# Reshaping a nanobody against a polyubiquitin-like protein

The starting design was a 116-residue nanobody that laid its CDR3 along a helix and adjoining loop of the target, a polyubiquitin-like protein from jawed vertebrates.

Target sequence: MGKIFQVIIYGLRDEKIIIDLGSTEEEMNNTTVLELKTKIVLRLPGNSDSPEDLRLIFANKELKDSAKLSDYQIKDNSVILMILRLPGKN

Starting nanobody: QLQLVESGGGLVQAGGSMRLSCAASGSISTDYMGWHRQAPGKQRELVAAIDPRGNNLDDSVKGRFTISRDNTKNTVYLQMNSLKVEDTAVYYCARVDPGYRVRRYWGQGTQVTVSS

Backbone model:
């Protein structure tokens, strides 16, 4: 049985999203931050079109869209903080 | 603005099959695509997802639903088999554009009603 590599995304309001990043370490390492954000947005609950802002924080660093996950030493089961702002929120 | 139009919904008996289509008004070749559903009183939930290369990204409906794409027609499909009454919902196509501000777009939805 092959391993599934994943990361755990936590939002500020008890949001928890598990994102599958592939069956090999190479697939996970080559995933860009932008690709990760895309997978997160696809899974967000509710019916809003898109967030106004989506920021990811790991080890006190904000992740840059063009970087690879491996550039930040993100590993299988790493926990990444998500800061999410939605349109029209009071 | 890119439009998504779902079709293929309707009434079907439990145990039956149905295929939904989602036609985009422009190219979706670089996009992540998904199907969500919303039953009365529930949040809209992801039921199938596919990456730009055609790899399926979700299995929440235990292999009963299969997403596929035809980028030459800018269309995404949802094949639904072994339908159950609890599959009754409005089904929405979703597109996530991995652009500057990762954006999600919705279609208008198509009703699927599964009768016992």
């Amino acid at each position: 049985m092959g391993k599934i590599f994943q990361v755990i995304i936590y939002g500020l309001r008890d949001e928890k999203i598990i994102i599958d990043l592939g069956s090999t370490e190479e697939e996970m390492n080559n995933t860009t931050v932008l690709e990760l954000k895309t997978k997160i947005v696809l899974r967000l609950p509710g019916n809003s079109d898109s967030p106004e802002d989506l920021r990811l924080i790991f080890a006190n660093k904000e992740l840059k869209d063009s970087a690879k996950l491996s550039d930040y030493q993100i590993k299988d089961n790493s926990v990444i903080l998500m800061i999410l702002r939605l349109p029209g929120k009071n | 603005q890119l439009q998504l139009v779902e079709s293929g919904g309707g009434l079907v008996q439990a145990g039956g099959s149905m295929r939904l289509s989602c036609a985009a008004s422009g190219s979706i070749s670089t996009d992540y695509m998904g199907w969500h559903r919303q039953a009365p009183g529930k949040q809209r939930e992801l039921v199938a997802a596919i990456d730009p290369r055609g790899n399926n990204l979700d299995d929440s409906v235990k292999g009963r639903f299969t997403i596929s794409r035809d980028n030459t027609k800018n269309t995404v499909y949802l094949q639904m088999n072994s339908l159950k009454v609890e599959d009754t919902a409005v089904y929405y196509c979703a597109r996530v554009d991995p652009g500057y501000r990762v954006r999600r777009y919705w279609g208008q939805g198509t009703q699927v009603t599964v009768s016992s």

Numbering is sequential along each chain, with no antibody scheme. The binder's Tyr32, Ala49, Val96, Pro98 and Val102 covered a helical patch formed by target Thr38, Lys39, Val41 and Leu42, and binder Asp58 paired with target Arg43. Binder Arg104 hydrogen-bonded to the backbone at the helix's end, while framework residues Arg44 and Trp106 met the target loop beyond.

Every structure and outcome here was computed by a prediction model, and nothing was measured in the lab. Each variant was built on and compared with the baseline, the best design up to that point.

## Val102Ile

Val102, in CDR3, rested against target Thr38 and Val41. The modeled complex suggested that isoleucine here left binding about the same. The longer side chain kept Val41 and traded Thr38 for target Leu34 and Lys37, while binder Leu57 lost a backbone hydrogen bond with target Arg43. Gains and losses may have cancelled, and the starting design remained the baseline.

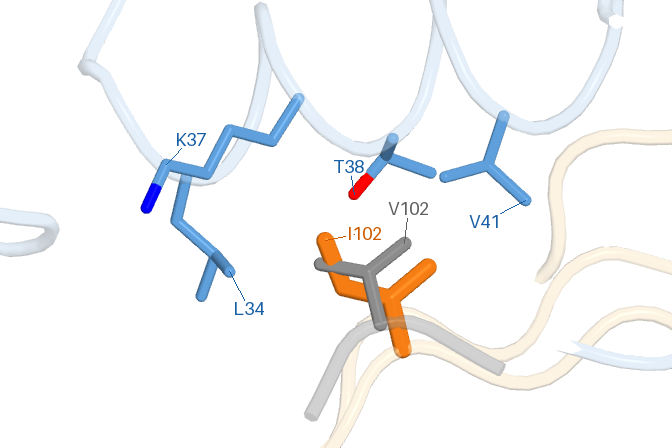
Val102Ile, with the old side chain gray, the new one orange, and target Leu34, Lys37, Thr38 and Val41 blue. These views use one predicted model apiece and draw its polar contacts as dashes; the text goes by what most predictions agree on, which may be fewer bonds.

## Thr30Gly/Val102Ile

The same change was paired with glycine at CDR1's Thr30, which had no lasting target contact. Against the baseline, the pair was predicted to leave binding essentially unchanged. Gly30 also stayed clear, and Ile102 touched target Leu34, Lys37, Thr38 and Val41. Wider coverage was apparently not enough, and neither change was kept.

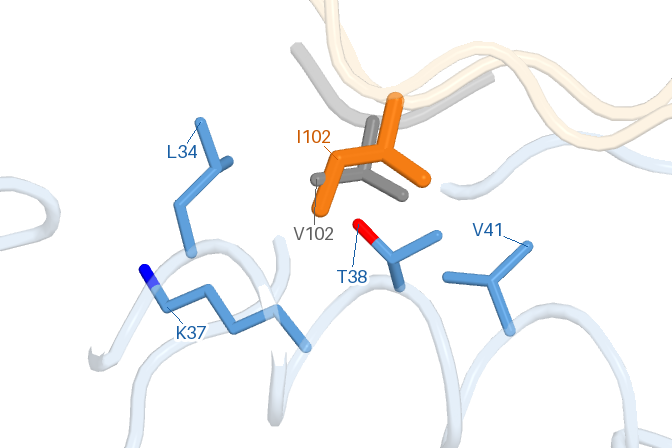
Val102Ile beside target Leu34, Lys37, Thr38 and Val41.

## Ala49Arg/Asp58Gly

In CDR2, Ala49 lay against target Leu42, and Asp58 formed the salt bridge with target Arg43. The prediction for arginine and glycine in their places: a far worse binder. No reliable pose emerged. Removing an acid while adding a bulky cation near Arg43 plausibly caused crowding and repulsion, though the two effects were not separated.

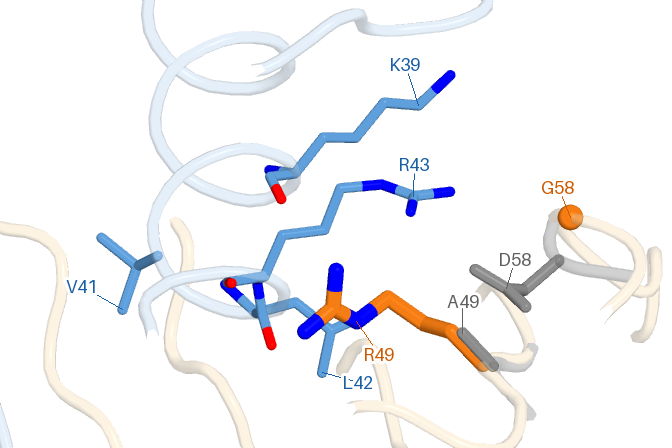
Ala49Arg/Asp58Gly laid onto the earlier pose, with target Lys39, Val41, Leu42 and Arg43.

## Pro98Gln/Arg103Gln

CDR3's Pro98 touched target Thr38, and Arg103 touched target Ser50. With glutamine at both, the variant was expected to bind about as strongly as the baseline. Both contacts survived, Gln98 reached target Leu34, and binder Arg101 settled against target Glu52. Neither original side chain seemed essential, but the changes were not carried forward.

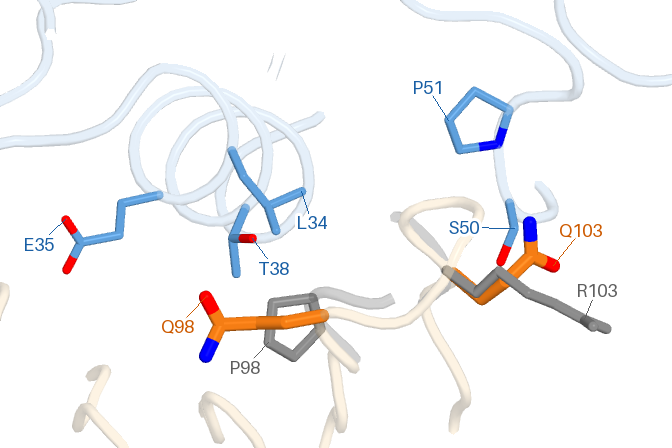
Pro98Gln/Arg103Gln with target Leu34, Glu35, Thr38, Ser50 and Pro51.

## Gly34Met

The binder's Gly34, in CDR1, only grazed target Leu42. With methionine there, predicted binding held. The nanobody docked differently, however, with Met34 against target Leu12, perhaps because the original arrangement had no room for it. The baseline stayed as it was.

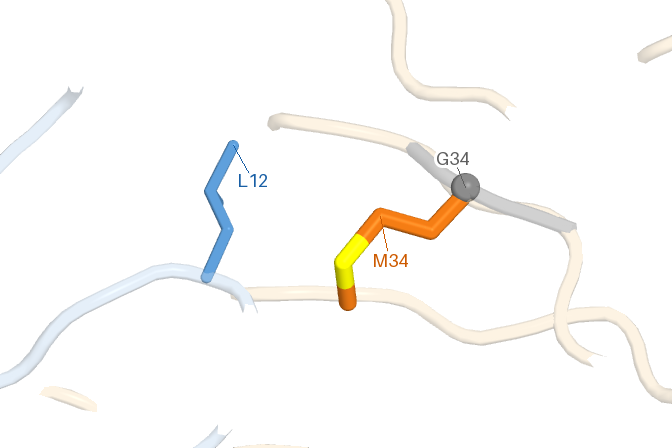
Gly34Met beside target Leu12, with the old binder laid onto the new pose.

## Tyr32Phe/Arg104Leu

CDR1's Tyr32 lay over target Thr38 and Lys39, while CDR3's Arg104 hydrogen-bonded to the backbone of target Val41, Leu42 and Leu44. Modeling suggested that phenylalanine and leucine here loosened binding greatly. The variant could not be placed with confidence. Arginine suits the exposed carbonyls at a helix's end and leucine cannot bond to them, making that the likelier culprit, although the tyrosine hydroxyl was lost too.

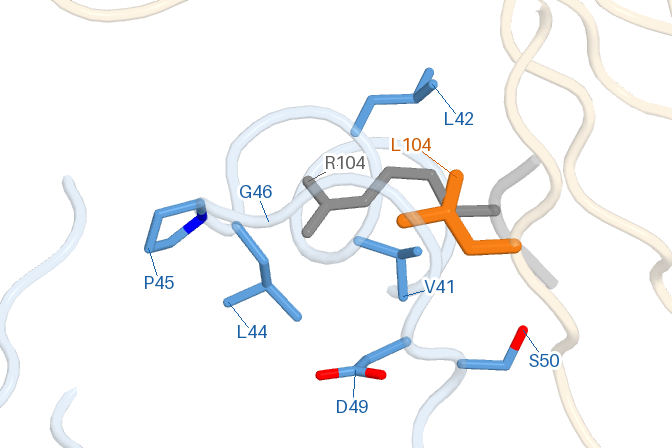
Arg104Leu with target Val41, Leu42, Leu44 and neighboring loop residues.

## Val96Tyr/Gly99Ile

Within CDR3, Val96 nestled among target Thr38, Val41 and Leu42, and Gly99 brushed target Leu34. Enlarging both was predicted to make a much poorer binder than the baseline. There was no trustworthy pose to inspect. Tyrosine may have overfilled the valine's space, or isoleucine may have restricted a turn that needed glycine.

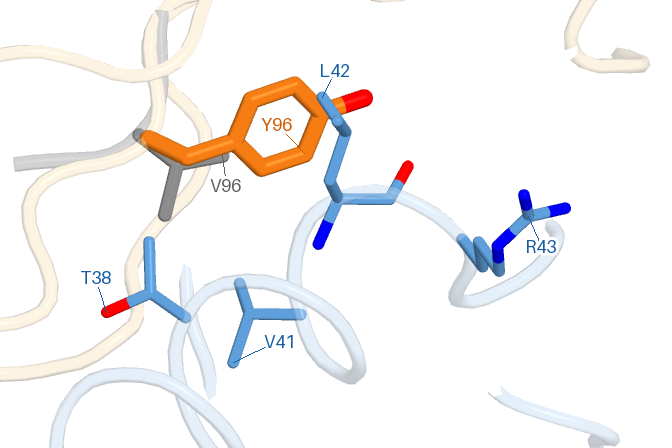
Val96Tyr laid onto the earlier pose, with target Thr38, Val41, Leu42 and Arg43.

## Tyr32Asn/Asn55Thr

The binder's Tyr32 covered target Thr38 and Lys39, whereas CDR2's Asn55 made no consistent contact. The computed result for asparagine and threonine, respectively: a better binder, and the new baseline.

Asn32 touched target Leu42, and Thr55 stayed free. Binder Asp51 gained a salt bridge to target Lys39, binder Arg53 bonded to the backbone of target Glu27, and framework Leu46 reached Leu42. In exchange, binder Ala49 left Leu42, and binder Leu57 and Asp58 released target Arg43. Removing the ring may have let CDR2 settle differently, but neither change was tested alone.

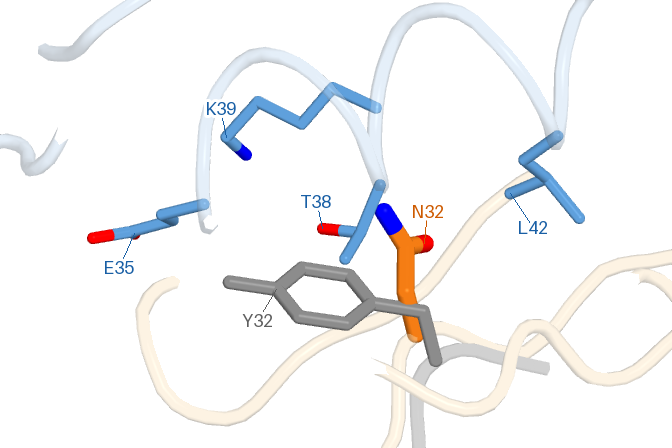
Tyr32Asn with target Glu35, Thr38, Lys39 and Leu42.

## Val102Ile

The binder's Val102 now contacted target Lys37, Thr38 and Val41. Evaluated in this setting, isoleucine was predicted to bind more strongly than the baseline, and it was kept. Ile102 met target Leu34, Lys37 and Val41 and made a backbone hydrogen bond with target Ser50. Binder Asn32 gained target Lys39, and binder Arg104 leaned on target Leu42 as framework Leu46 left it. Since this change had been neutral earlier, its value probably depended on the rearranged interface.

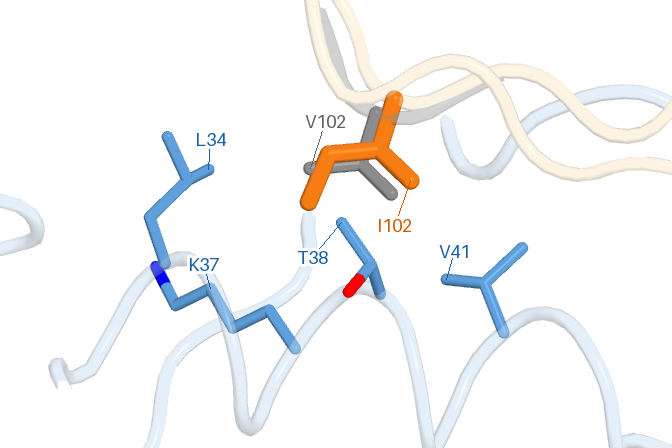
Val102Ile against target Leu34, Lys37, Thr38 and Val41.

## Asn32Glu

The binder's Asn32 sat against target Lys39 and Leu42. With glutamate there, predicted binding worsened sharply, and no dependable pose remained. Despite the nearby lysine, a carboxylate may have been costly to bury against Leu42, particularly with binder Asp51 already paired to Lys39.

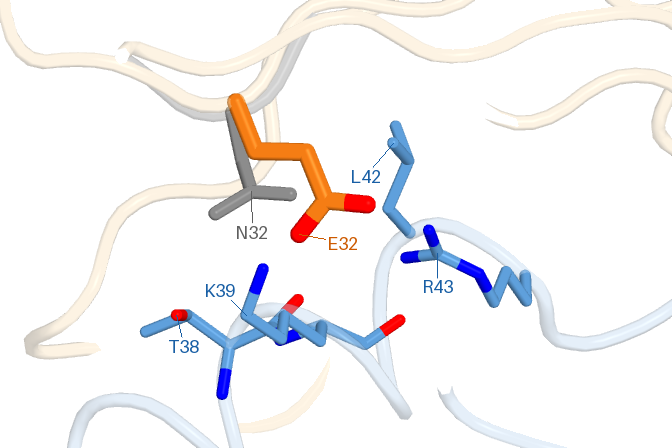
Asn32Glu laid onto the earlier pose, with target Thr38, Lys39, Leu42 and Arg43.

## Asp51Arg/Arg101Tyr

CDR2's Asp51 held the salt bridge to target Lys39, while CDR3's Arg101 had no steady partner. The model suggested that arginine and tyrosine here weakened binding severely. It offered no convincing pose. Reversing the charge opposite Lys39 was the likely cause, though a contribution from the tyrosine could not be excluded.

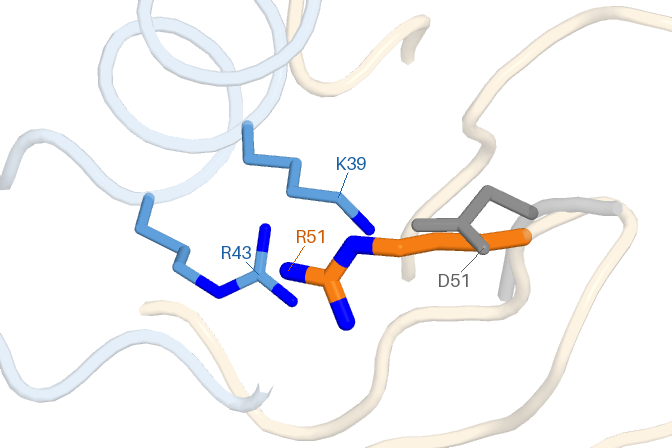
Asp51Arg laid onto the earlier pose, with target Lys39 and Arg43.

## Asn32Leu/Arg104Lys

Binder Asn32 touched target Lys39 and Leu42, and binder Arg104 by now bonded to the target backbone at Val41, Leu42, Leu44, Gly46, Ser48 and Asp49. Against the baseline, leucine and lysine were predicted to leave a far poorer binder.

Leu32 kept its neighbors and added target Thr38. Lys104 retained the bonds to Val41, Leu42 and Leu44 and gained one with target Ser50, but lost the others. Binder Arg44 also released Gly46, and binder Ile102 lost its bond to Ser50. Lysine's single amine probably could not span helix and loop as arginine had, although the leucine may share the blame.

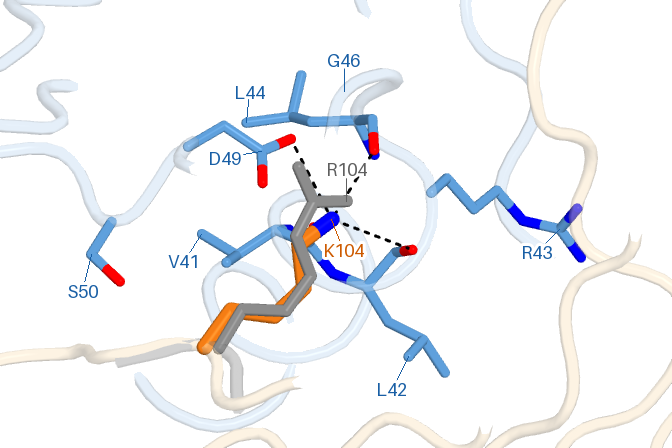
Arg104Lys with target Val41, Leu42, Arg43, Leu44, Gly46, Asp49 and Ser50.

## Arg101Lys/Arg104Leu

In CDR3, Arg101 remained unengaged, while Arg104 held its network of backbone bonds. The prediction for lysine and leucine in their places: a much worse binder. No credible pose was found. Both variants carrying Leu104 had now fared this way, pointing to the lost hydrogen bonds, though neither isolated that change.

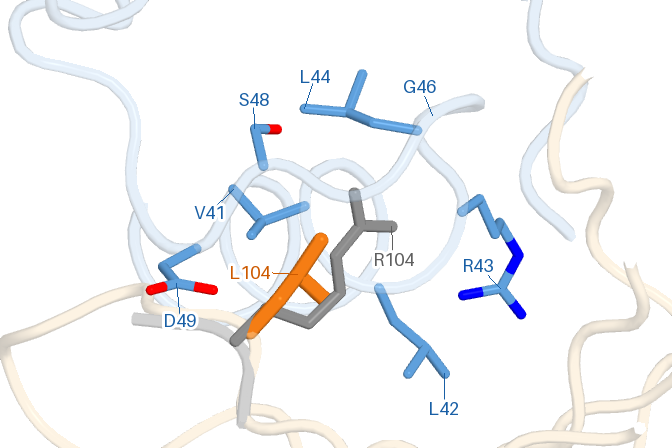
Arg104Leu laid onto the earlier pose, with target Val41 to Leu44, Gly46, Ser48 and Asp49.

## Thr30Gly/Met33Glu

In CDR1, Thr30 had no stable contact, and Met33 only skimmed target Leu42. With glycine and glutamate, the variant was computed to bind more strongly than the baseline, and both changes were carried forward. The new residues were no more engaged than the old, although binder Pro98 gained contact with target Thr38. The contacts did not explain the improvement well, and an indirect effect on loop shape was possible.

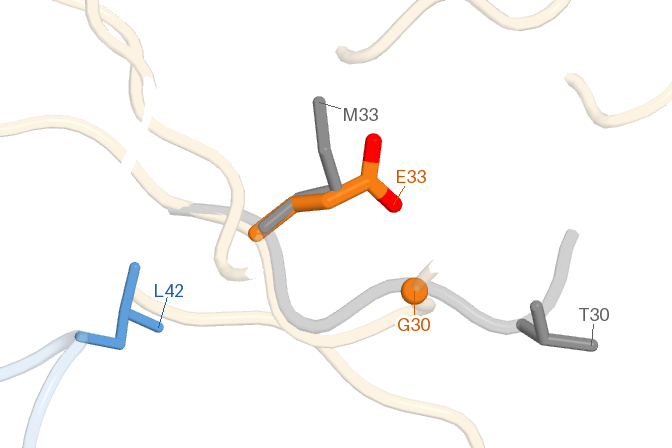
Thr30Gly/Met33Glu with target Leu42.

## Glu33Met

This variant returned the binder's Glu33, which just grazed target Leu42, to methionine while keeping Gly30. Predicted binding worsened, so glutamate stayed. Methionine made the same marginal contact. The reversal showed that Glu33 itself contributed in the model, without revealing why.

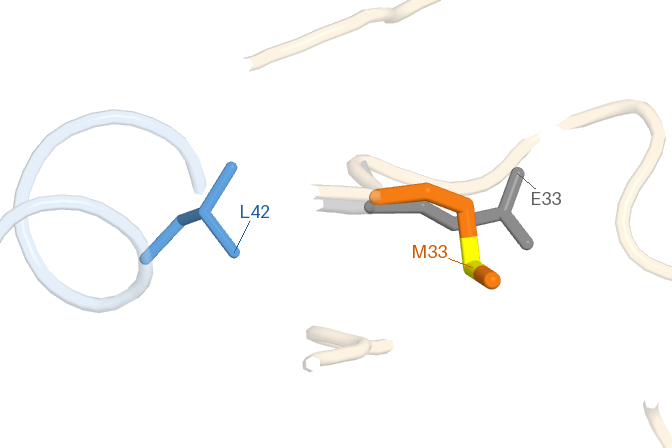
Glu33Met beside target Leu42.

## Arg53Lys

CDR2's Arg53 bonded to target Thr31 and the backbone of target Leu21 and Glu27. It also paired with target Glu35 and sat near the like charge of target Lys39. The modeled complex suggested that lysine made little difference to binding, and it was not adopted. Lys53 kept Thr31 and Glu35, and relief from Lys39 may have offset the lost backbone bonds.

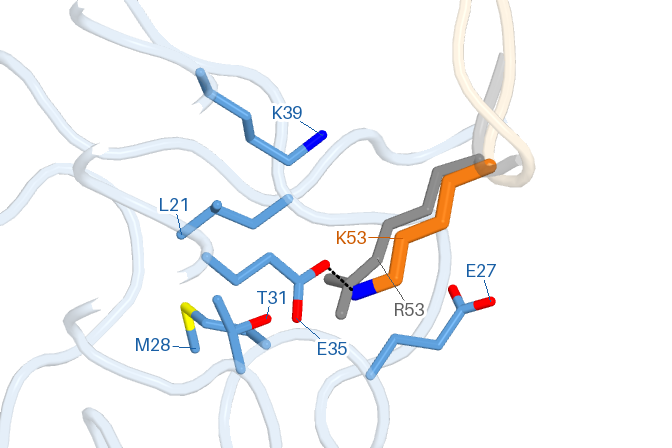
Arg53Lys with target Leu21, Glu27, Met28, Thr31, Glu35 and Lys39.

## Thr30Gly/Tyr32Asn/Met33Glu/Asn55Thr/Val102Ile

The best design combined these five changes. It was predicted to bind far better than the start, with moderate confidence in its interface.

Final nanobody: QLQLVESGGGLVQAGGSMRLSCAASGSISGDNEGWHRQAPGKQRELVAAIDPRGTNLDDSVKGRFTISRDNTKNTVYLQMNSLKVEDTAVYYCARVDPGYRIRRYWGQGTQVTVSS

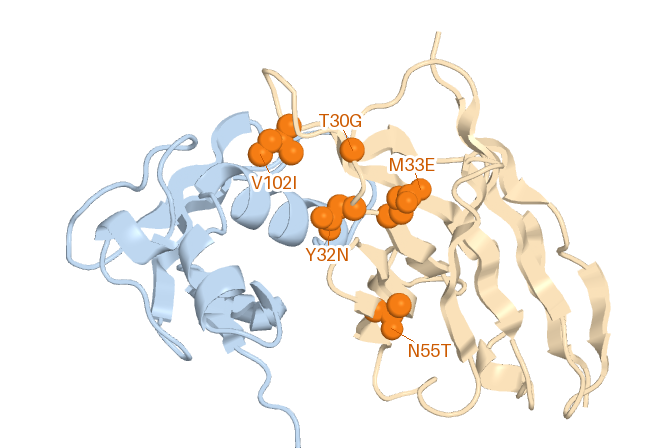
The final complex, with the target pale blue, the binder pale orange, and side chains that differ from the start as orange spheres.

Against this target, the predictions favored arginine at binder position 104, bonding to the backbone where the helix runs into the loop, with framework Arg44 and Trp106 alongside. They favored compact hydrophobic residues over the helix: Val96 against target Thr38, Val41 and Leu42 and, once the interface had rearranged, Ile102 against target Leu34, Lys37 and Val41.

In CDR2, the preferred arrangement had Asp51 opposite target Lys39 and either arginine or lysine at 53 opposite target Glu35. In CDR1, it had a small, neutral asparagine at 32, introduced together with Thr55, and glutamate at 33.

The predictions argued directly against glutamate at binder position 32. On the less certain evidence of paired changes, they also disfavored arginine at 49 or 51, bulk at 96 or 99, and leucine or even lysine at 104.